# Minibinder substitutions against a bacterial histidine kinase protein

The binder covered a patch on a bacterial histidine kinase protein formed by one helix and the loops beside it. The helix presented two tyrosines, a leucine and an aspartate, and a neighbouring loop added two prolines. All structures and binding changes here were computed, not measured.

Target sequence: MKTILIVDDNPDNRYLITYILKNNAFLTIEAVNGTQAVNKALDEQPDLILMDIQLPDMSGLEATQQIKQSTPHRHIPVVALTSYALDGDKDKALKAGCSGYIEKPINPDTIIDQIHQALASC

Starting binder, 92 residues: SAVERQIRRDFAKNRGNLERTLGELQRDGGMDELIRTTREIMEALASAEAQFERGEISNAEAVKRLAMTVYRLLQLQAAADRERRRQRAARQ

Modelled complex:
């Protein structure tokens, strides 16, 4: 059973994502800011991270870079979550080391396939 | 069961959130399409709750319907925020 770290400071977004994943055979870990995300990625070793780009203490891309600099954890796929699908956001996420990107709000009809695609590309 | 009690709490929570959103849109003025959409979401939620209580859908299907309700509400709230910004800009 795969464990997904969900990083989003908005409780409604975290609720939606956690609700879907827990009912689709995933274990979940939650973080509400970038510092928690980095600490939990290193301590809990999730199989995949859903990383909101806009976090209260740092950019989710900065958090991704910190996780990827840690040798035992640099292979954890990180999928960026964004509220706006601007042309530059995908390129920035890829340059920070993200394996993919998803527009919020998370769509219950597509999110499971998107997670499986991200897990498979690693 | 504990899972079914949680599902019932989730139906109540979503119903309250939709009722609050509807009230806000009614106070805003100029939100007729968003009000219609909110009522459609409320009707879909009520239908799913009735089906769940009659045993016509599984716990997993009820959870899926609840997740879709939250998704639609988040989309609706984003659209309402955009419309509020347009209205403020128009007043200059």
């Amino acid at each position: 059973m795969k464990t997904i770290l969900i990083v989003d400071d908005n409780p409604d977004n975290r609720y939606l994502i956690t609700y879907i994943l827990k009912n689709n055979a995933f274990l979940t870990i939650e973080a509400v800011n970038g510092t928690q995300a980095v600490n939990k990625a290193l301590d809990e070793q999730p199989d995949l991270i859903l990383m909101d780009i806009q976090l209260p203490d740092m950019s989710g891309l900065e958090a991704t870079q910190q996780i990827k600099q840690s040798t035992p954890h640099r292979h954890i796929p990180v999928v960026a979550l964004t509220s706006y699908a601007l042309d530059g956001d995908k390129d920035k996420a890829l340059k920070a080391g993200c394996s993919g990107y998803i527009e919020k709000p998370i769509n219950p009809d597509t999110i499971i396939d998107q997670i499986h695609q991200a897990l498979a590309s690693c | 069961s504990a899972v079914e009690r949680q599902i019932r709490r989730d139906f109540a929570k979503n119903r309250g959130n939709l009722e609050r959103t509807l009230g806000e849109l009614q106070r805003d003025g100029g939100m007729d399409e968003l009000i219609r959409t909110t009522r459609e979401i409320m009707e879909a939620l009520a239908s799913a709750e009735a089906q769940f209580e009659r045993g016509e859908i599984s716990n997993a299907e009820a959870v899926k319907r609840l997740a879709m309700t939250v998704y639609r509400l988040l989309q609706l709230q984003a659209a309402a925020d955009r419309e509020r910004r347009r209205q403020r800009a128009a007043r200059q």

Initially, binder helix 3 lay across this patch from V63 to Q75, while D10 on binder helix 1 hydrogen-bonded to target Y19. Each variant was made from the current lead, the best design up to that point. Residues belong to the binder unless labelled as the target's.

## 1. E4R+N14R

Applied to the starting binder, E4R+N14R was predicted to be highly beneficial for binding. On helix 1, N14 had only grazed target Y15, whereas the longer, positively charged R14 lay against that ring and formed a salt bridge with target D12. The binder shifted, moving D10 from target Y19 to target Y15 and letting N17 hydrogen-bond to target D12.

Position 4 made no lasting contact before or after, so R14 was the likelier cause, although it was not tested alone. This variant became the current lead.

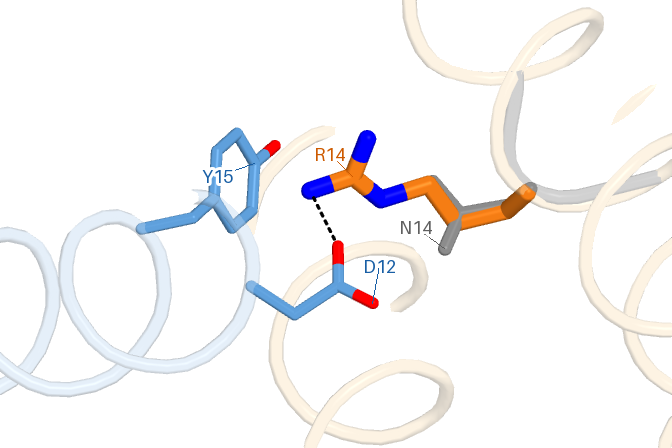
N14R beside target D12 and Y15, with the old binder laid onto the new pose, the old side chain gray, the new one orange and target residues blue. These views use one predicted model apiece and draw its polar contacts as dashes; the description keeps to bonds found in a majority of the models.

## 2. D10E+Y71H+L74V

D10E+Y71H+L74V was expected to weaken binding greatly. In the lead, D10 hydrogen-bonded to target Y15, Y71 rested on target L16 and P108, and L74 sat against target D12, N13 and L16. The variant could not be placed reliably and was dropped. Shrinking both side chains around target L16 may have left that hydrophobic surface poorly covered.

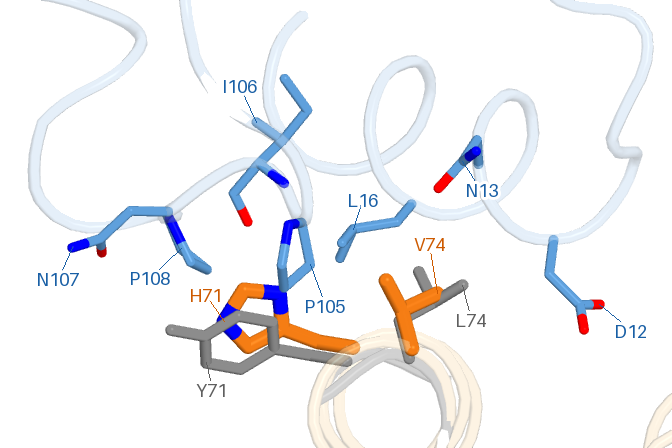
L74V and Y71H laid onto the earlier pose, near target D12, N13, L16 and P108.

## 3. D10W+N17R

The D10W+N17R complex was modelled as far less tight than that of the current lead. Two small polar residues, hydrogen-bonded to target Y15 and D12 respectively, gave way to much larger ones. Crowding along helix 1 was plausible, but there was no dependable structure to check.

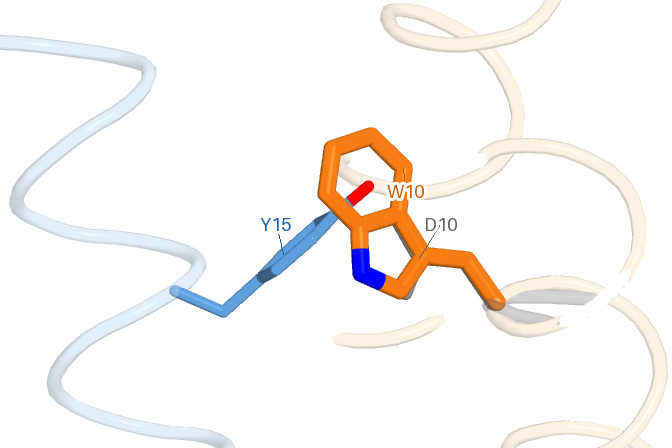
D10W laid onto the earlier pose, beside target Y15.

## 4. K13G+R14H+Y71K

In simulations, K13G+R14H+Y71K bound much less favorably than the current lead, and its placement was uncertain. Histidine, shorter and mostly neutral, probably could not replace R14's salt bridge to target D12. Lysine put a charge where Y71's ring had covered target L16 and P108, and glycine may have destabilized helix 1.

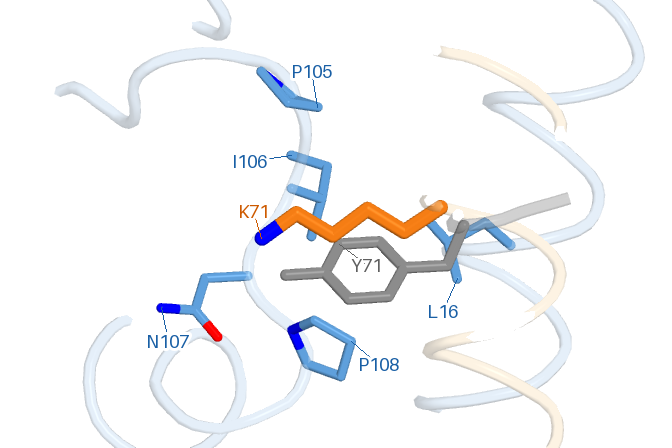
Y71K with target L16 and P105 through P108.

## 5. I57V+L66V+A90R

Introducing I57V+L66V+A90R raised the predicted affinity. On helix 3, the smaller V66 kept leucine's contact with target Y15. Neither loop position 57 nor position 90, near the end of helix 3, engaged the target before or after. The contacts did not explain the gain, and all three substitutions were carried forward in the new lead.

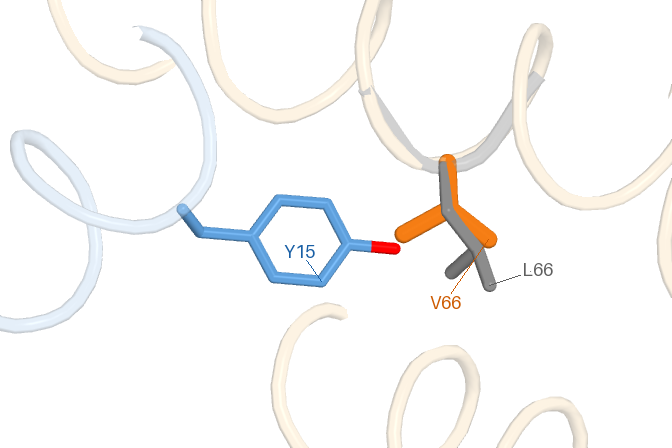
L66V beside target Y15.

## 6. V63R+Y71V+L74E

V63R+Y71V+L74E was predicted to be severely detrimental, and gave no trustworthy pose. V63 had rested on target Y19, and the other two residues on target L16. Adding charges to this largely nonpolar face while removing a ring probably spoiled its fit, and E74 may also have repelled target D12.

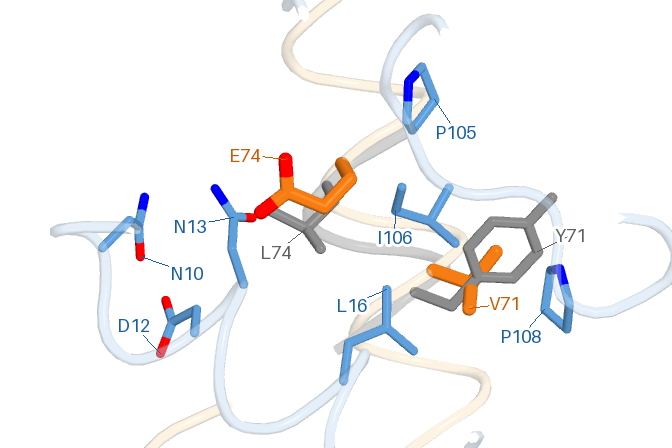
L74E and Y71V near target D12, N13, L16 and P108.

## 7. L74I+R85N

The expected effect of L74I+R85N was weaker binding. I74 retained leucine's contacts with target D12, N13 and L16 and added target P105. Farther along helix 3, N85 lost the hydrogen bond and packing that R85 had made with target Y84. Either asparagine's short reach or isoleucine's different branching could have been responsible.

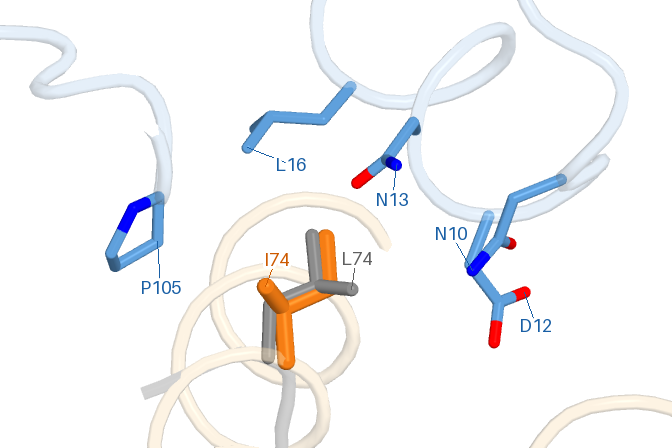
L74I among target N10, D12, N13, L16 and P105.

## 8. K13I+R14Q+K64M

With K13I+R14Q+K64M, the computed complex was much weaker than the current lead's. Neutral Q14 lost the salt bridge to target D12 and only skimmed target Y15. I13 made no steady contact, and position 64 moved from target Y19 to target P108.

The binder slid toward its starting arrangement, with D10 back on target Y19 and N17 no longer bonded to target D12. This reversal suggested that R14 held the newer pose in place.

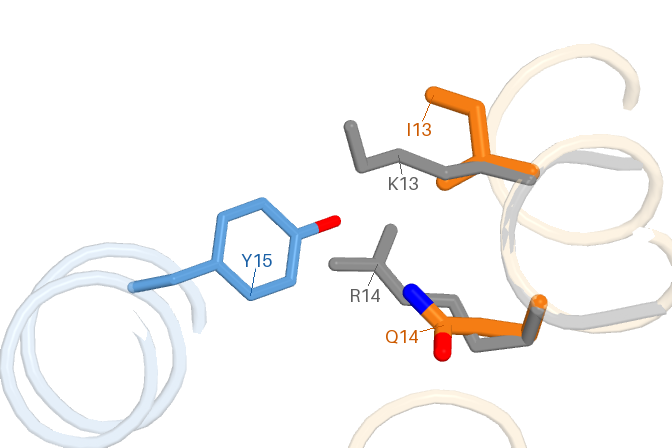
R14Q and K13I with target Y15, the old binder laid onto the new pose.

## 9. K13W+R85Y

Simulated with the target, K13W+R85Y bound about as favorably as the current lead, which was retained. W13 brushed target P11 and D12 just as lysine had, consistent with a peripheral position. Y85 kept only a light touch on target Y84, suggesting that R85's hydrogen bond was dispensable.

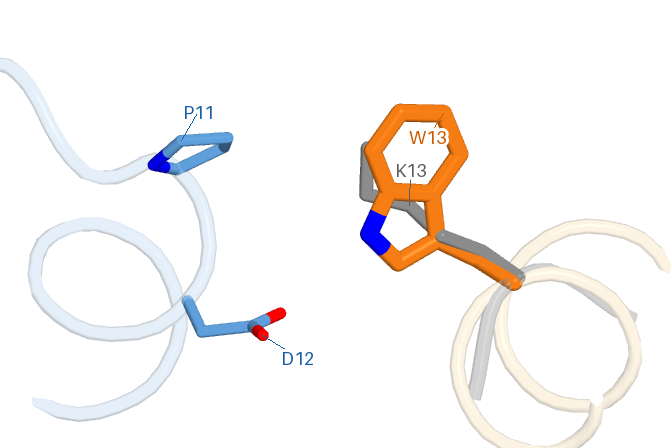
K13W beside target P11 and D12.

## 10. K13F+Q77L+A80V

Introducing K13F+Q77L+A80V lowered the modelled affinity. F13 lost lysine's faint contact with target P11 and D12, while positions 77 and 80 on helix 3 stayed off the interface. Elsewhere, D10 and R14 both let go of target Y15. The effect seemed indirect, with no clear cause in the contacts.

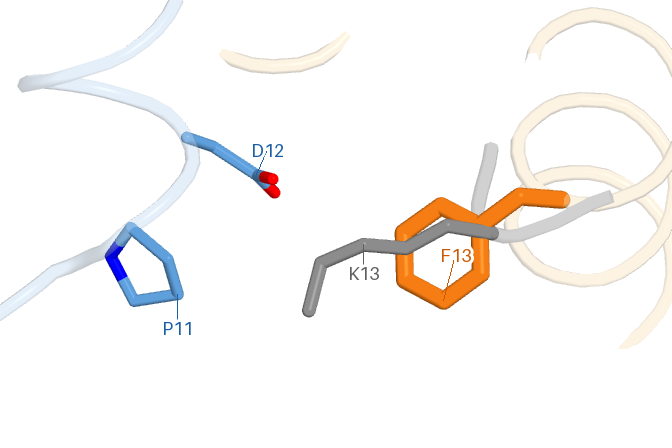
K13F with target P11 and D12.

## 11. N17K+Q75Y+A78I

Applied to the current lead, N17K+Q75Y+A78I was predicted to harm binding badly. Despite its complementary charge, K17 scarcely met target D12, and asparagine's hydrogen bond was gone. Y75 and Y71 gained packing against target P105, while position 78 remained marginal. The extra loop contact evidently did not compensate, though the size of the loss was unexplained.

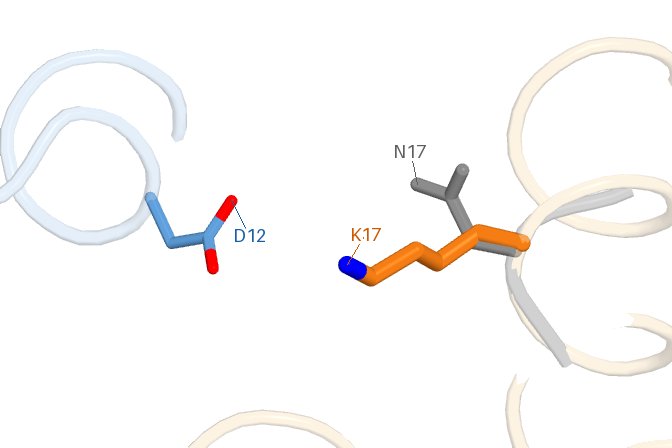
N17K near target D12, the old binder laid onto the new pose.

## 12. D10L+K13V+R85L

D10L+K13V+R85L was expected to weaken binding. L10 still lay against target Y15 but could not hydrogen-bond to it, V13 made no lasting contact, and L85 lost target Y84. These nonpolar replacements apparently gave up polar interactions without adding useful packing.

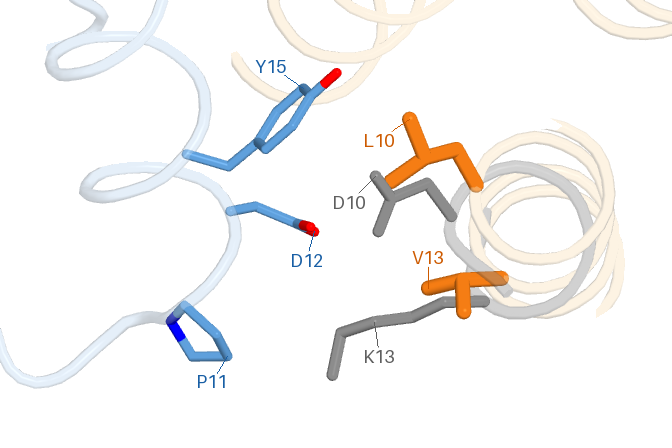
D10L and K13V with target P11, D12 and Y15.

## 13. D10Q+A67F+R85K

The D10Q+A67F+R85K complex was predicted to be far less tight than the current lead's, with no credible pose. A67 had tucked against target Y19 in the middle of the interface, where a phenyl ring may not have fitted. The other substitutions could also have disturbed hydrogen bonds to target Y15 and Y84.

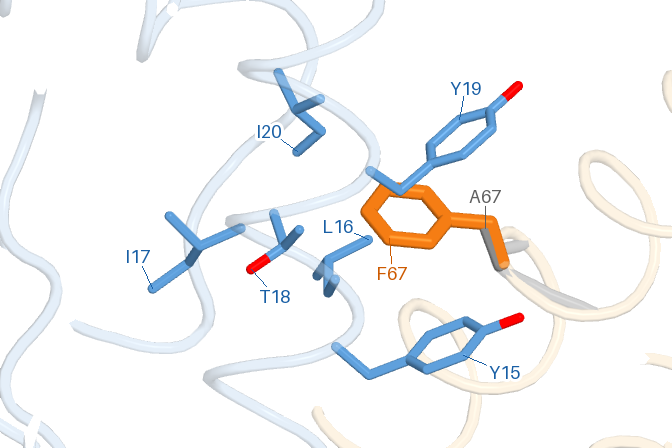
A67F laid onto the earlier pose, beside target Y15 through I20.

## 14. N17E+Q77L

In simulations, N17E+Q77L bound far less favorably than the current lead and could not be positioned with confidence. Q77 had made no steady contact, whereas N17 had hydrogen-bonded to target D12. Glutamate's extra length may have pushed a negative charge too close to that aspartate, though Q77L was also present in the weaker variant 10.

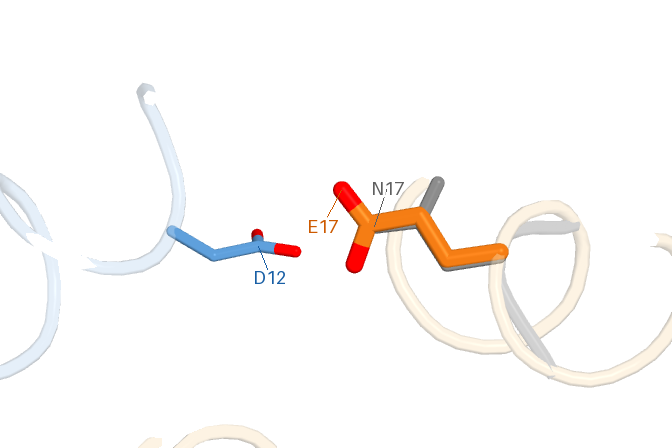
N17E laid onto the earlier pose, near target D12.

## 15. N17I+A67V

Introducing N17I+A67V reduced the computed affinity. Nonpolar I17 lost the hydrogen bond to target D12, while V67 reached target Y15 as well as Y19. Y71 and L74 gained contact with target P105, but D10 and R14 left target Y15. Even modest extra bulk at position 67 may have changed how the helices sat.

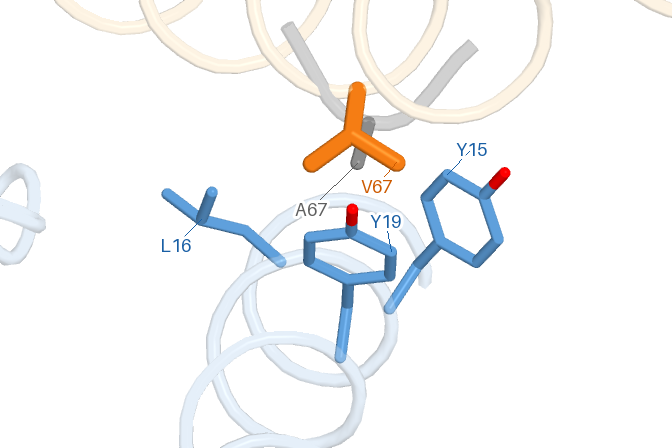
A67V with target Y15, L16 and Y19.

## 16. N17D+L73V

N17D+L73V was predicted to be roughly neutral and was not adopted. D17 replaced the hydrogen bond to target D12 with a nearby like charge, and V73 lost a glancing contact with the same residue. D10 and R14 again left target Y15. The contacts did not explain this tolerance, which cautioned against blaming similar lost contacts alone for earlier results.

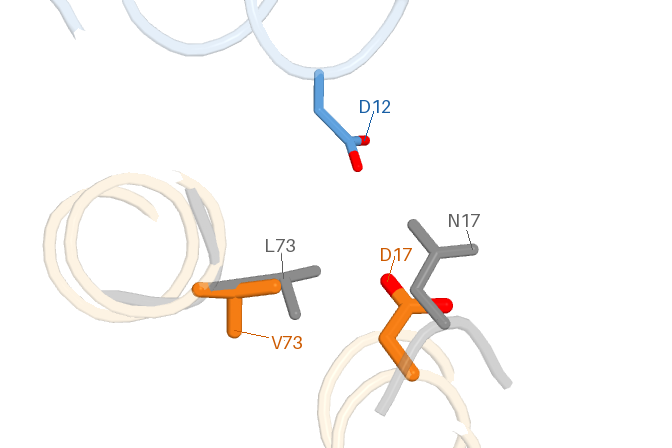
N17D and L73V near target D12.

## 17. Q6E+A67R

The expectation for Q6E+A67R was much weaker binding, and no reliable structure emerged. Q6 on helix 1 had been off the interface, so suspicion fell on replacing the small alanine against target Y19 with a long, charged arginine. That reading fitted the losses seen with phenylalanine and valine there.

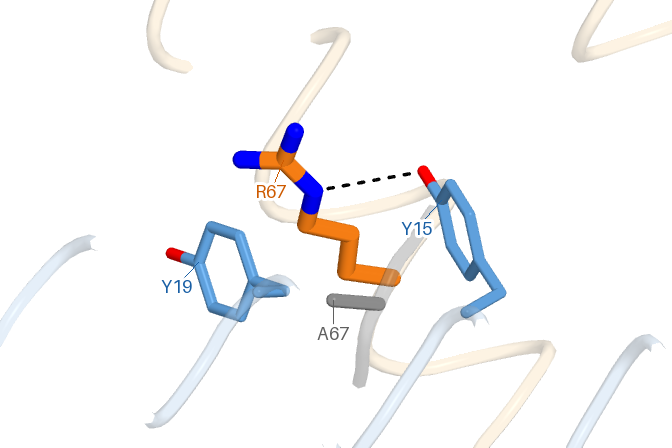
A67R beside target Y15 and Y19.

## 18. N17I+L74F

The N17I+L74F complex was modelled as much weaker than the current lead's, and its geometry was unresolved. Isoleucine could not hydrogen-bond to target D12, and phenylalanine may have been too bulky for leucine's place against target D12, N13 and L16. The loss exceeded that of variant 15, which shared N17I, hinting at a cost from L74F.

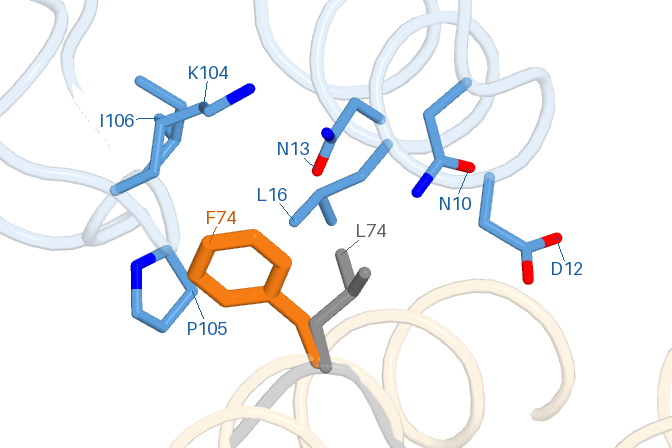
L74F laid onto the earlier pose, near target D12, N13, L16 and P105.

## The final design and what the target favored

The best design was variant 5, carrying E4R+N14R+I57V+L66V+A90R. It was predicted to bind far better than the start, with a confidently modelled interface.

Final sequence: SAVRRQIRRDFAKRRGNLERTLGELQRDGGMDELIRTTREIMEALASAEAQFERGEVSNAEAVKRVAMTVYRLLQLQAAADRERRRQRARRQ

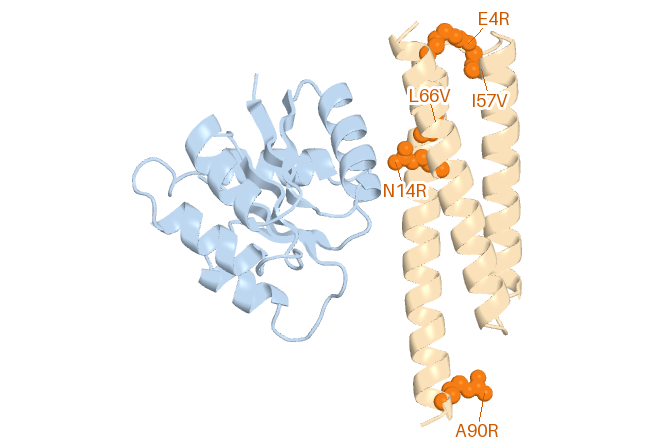
The final complex, with the target pale blue, the binder pale orange and side chains that differ from the start as orange spheres.

The predictions favored a closely fitted, mostly hydrophobic face on helix 3. V63, K64 and a small A67 met target Y19, V66 and V70 met target Y15, and aromatic Y71 and aliphatic L74 covered target L16. On helix 1 they favored polar partners, above all arginine at 14 for target D12. D10, N17 and R85 added hydrogen bonds to target Y15, D12 and Y84 respectively, though each bond was lost in a variant of similar predicted affinity.

Because substitutions always came in groups, these preferences remained inferences. The predictions argued against replacing R14, enlarging A67, losing tyrosine at 71, changing the shape or charge of L74, or putting long or nonpolar side chains at 17.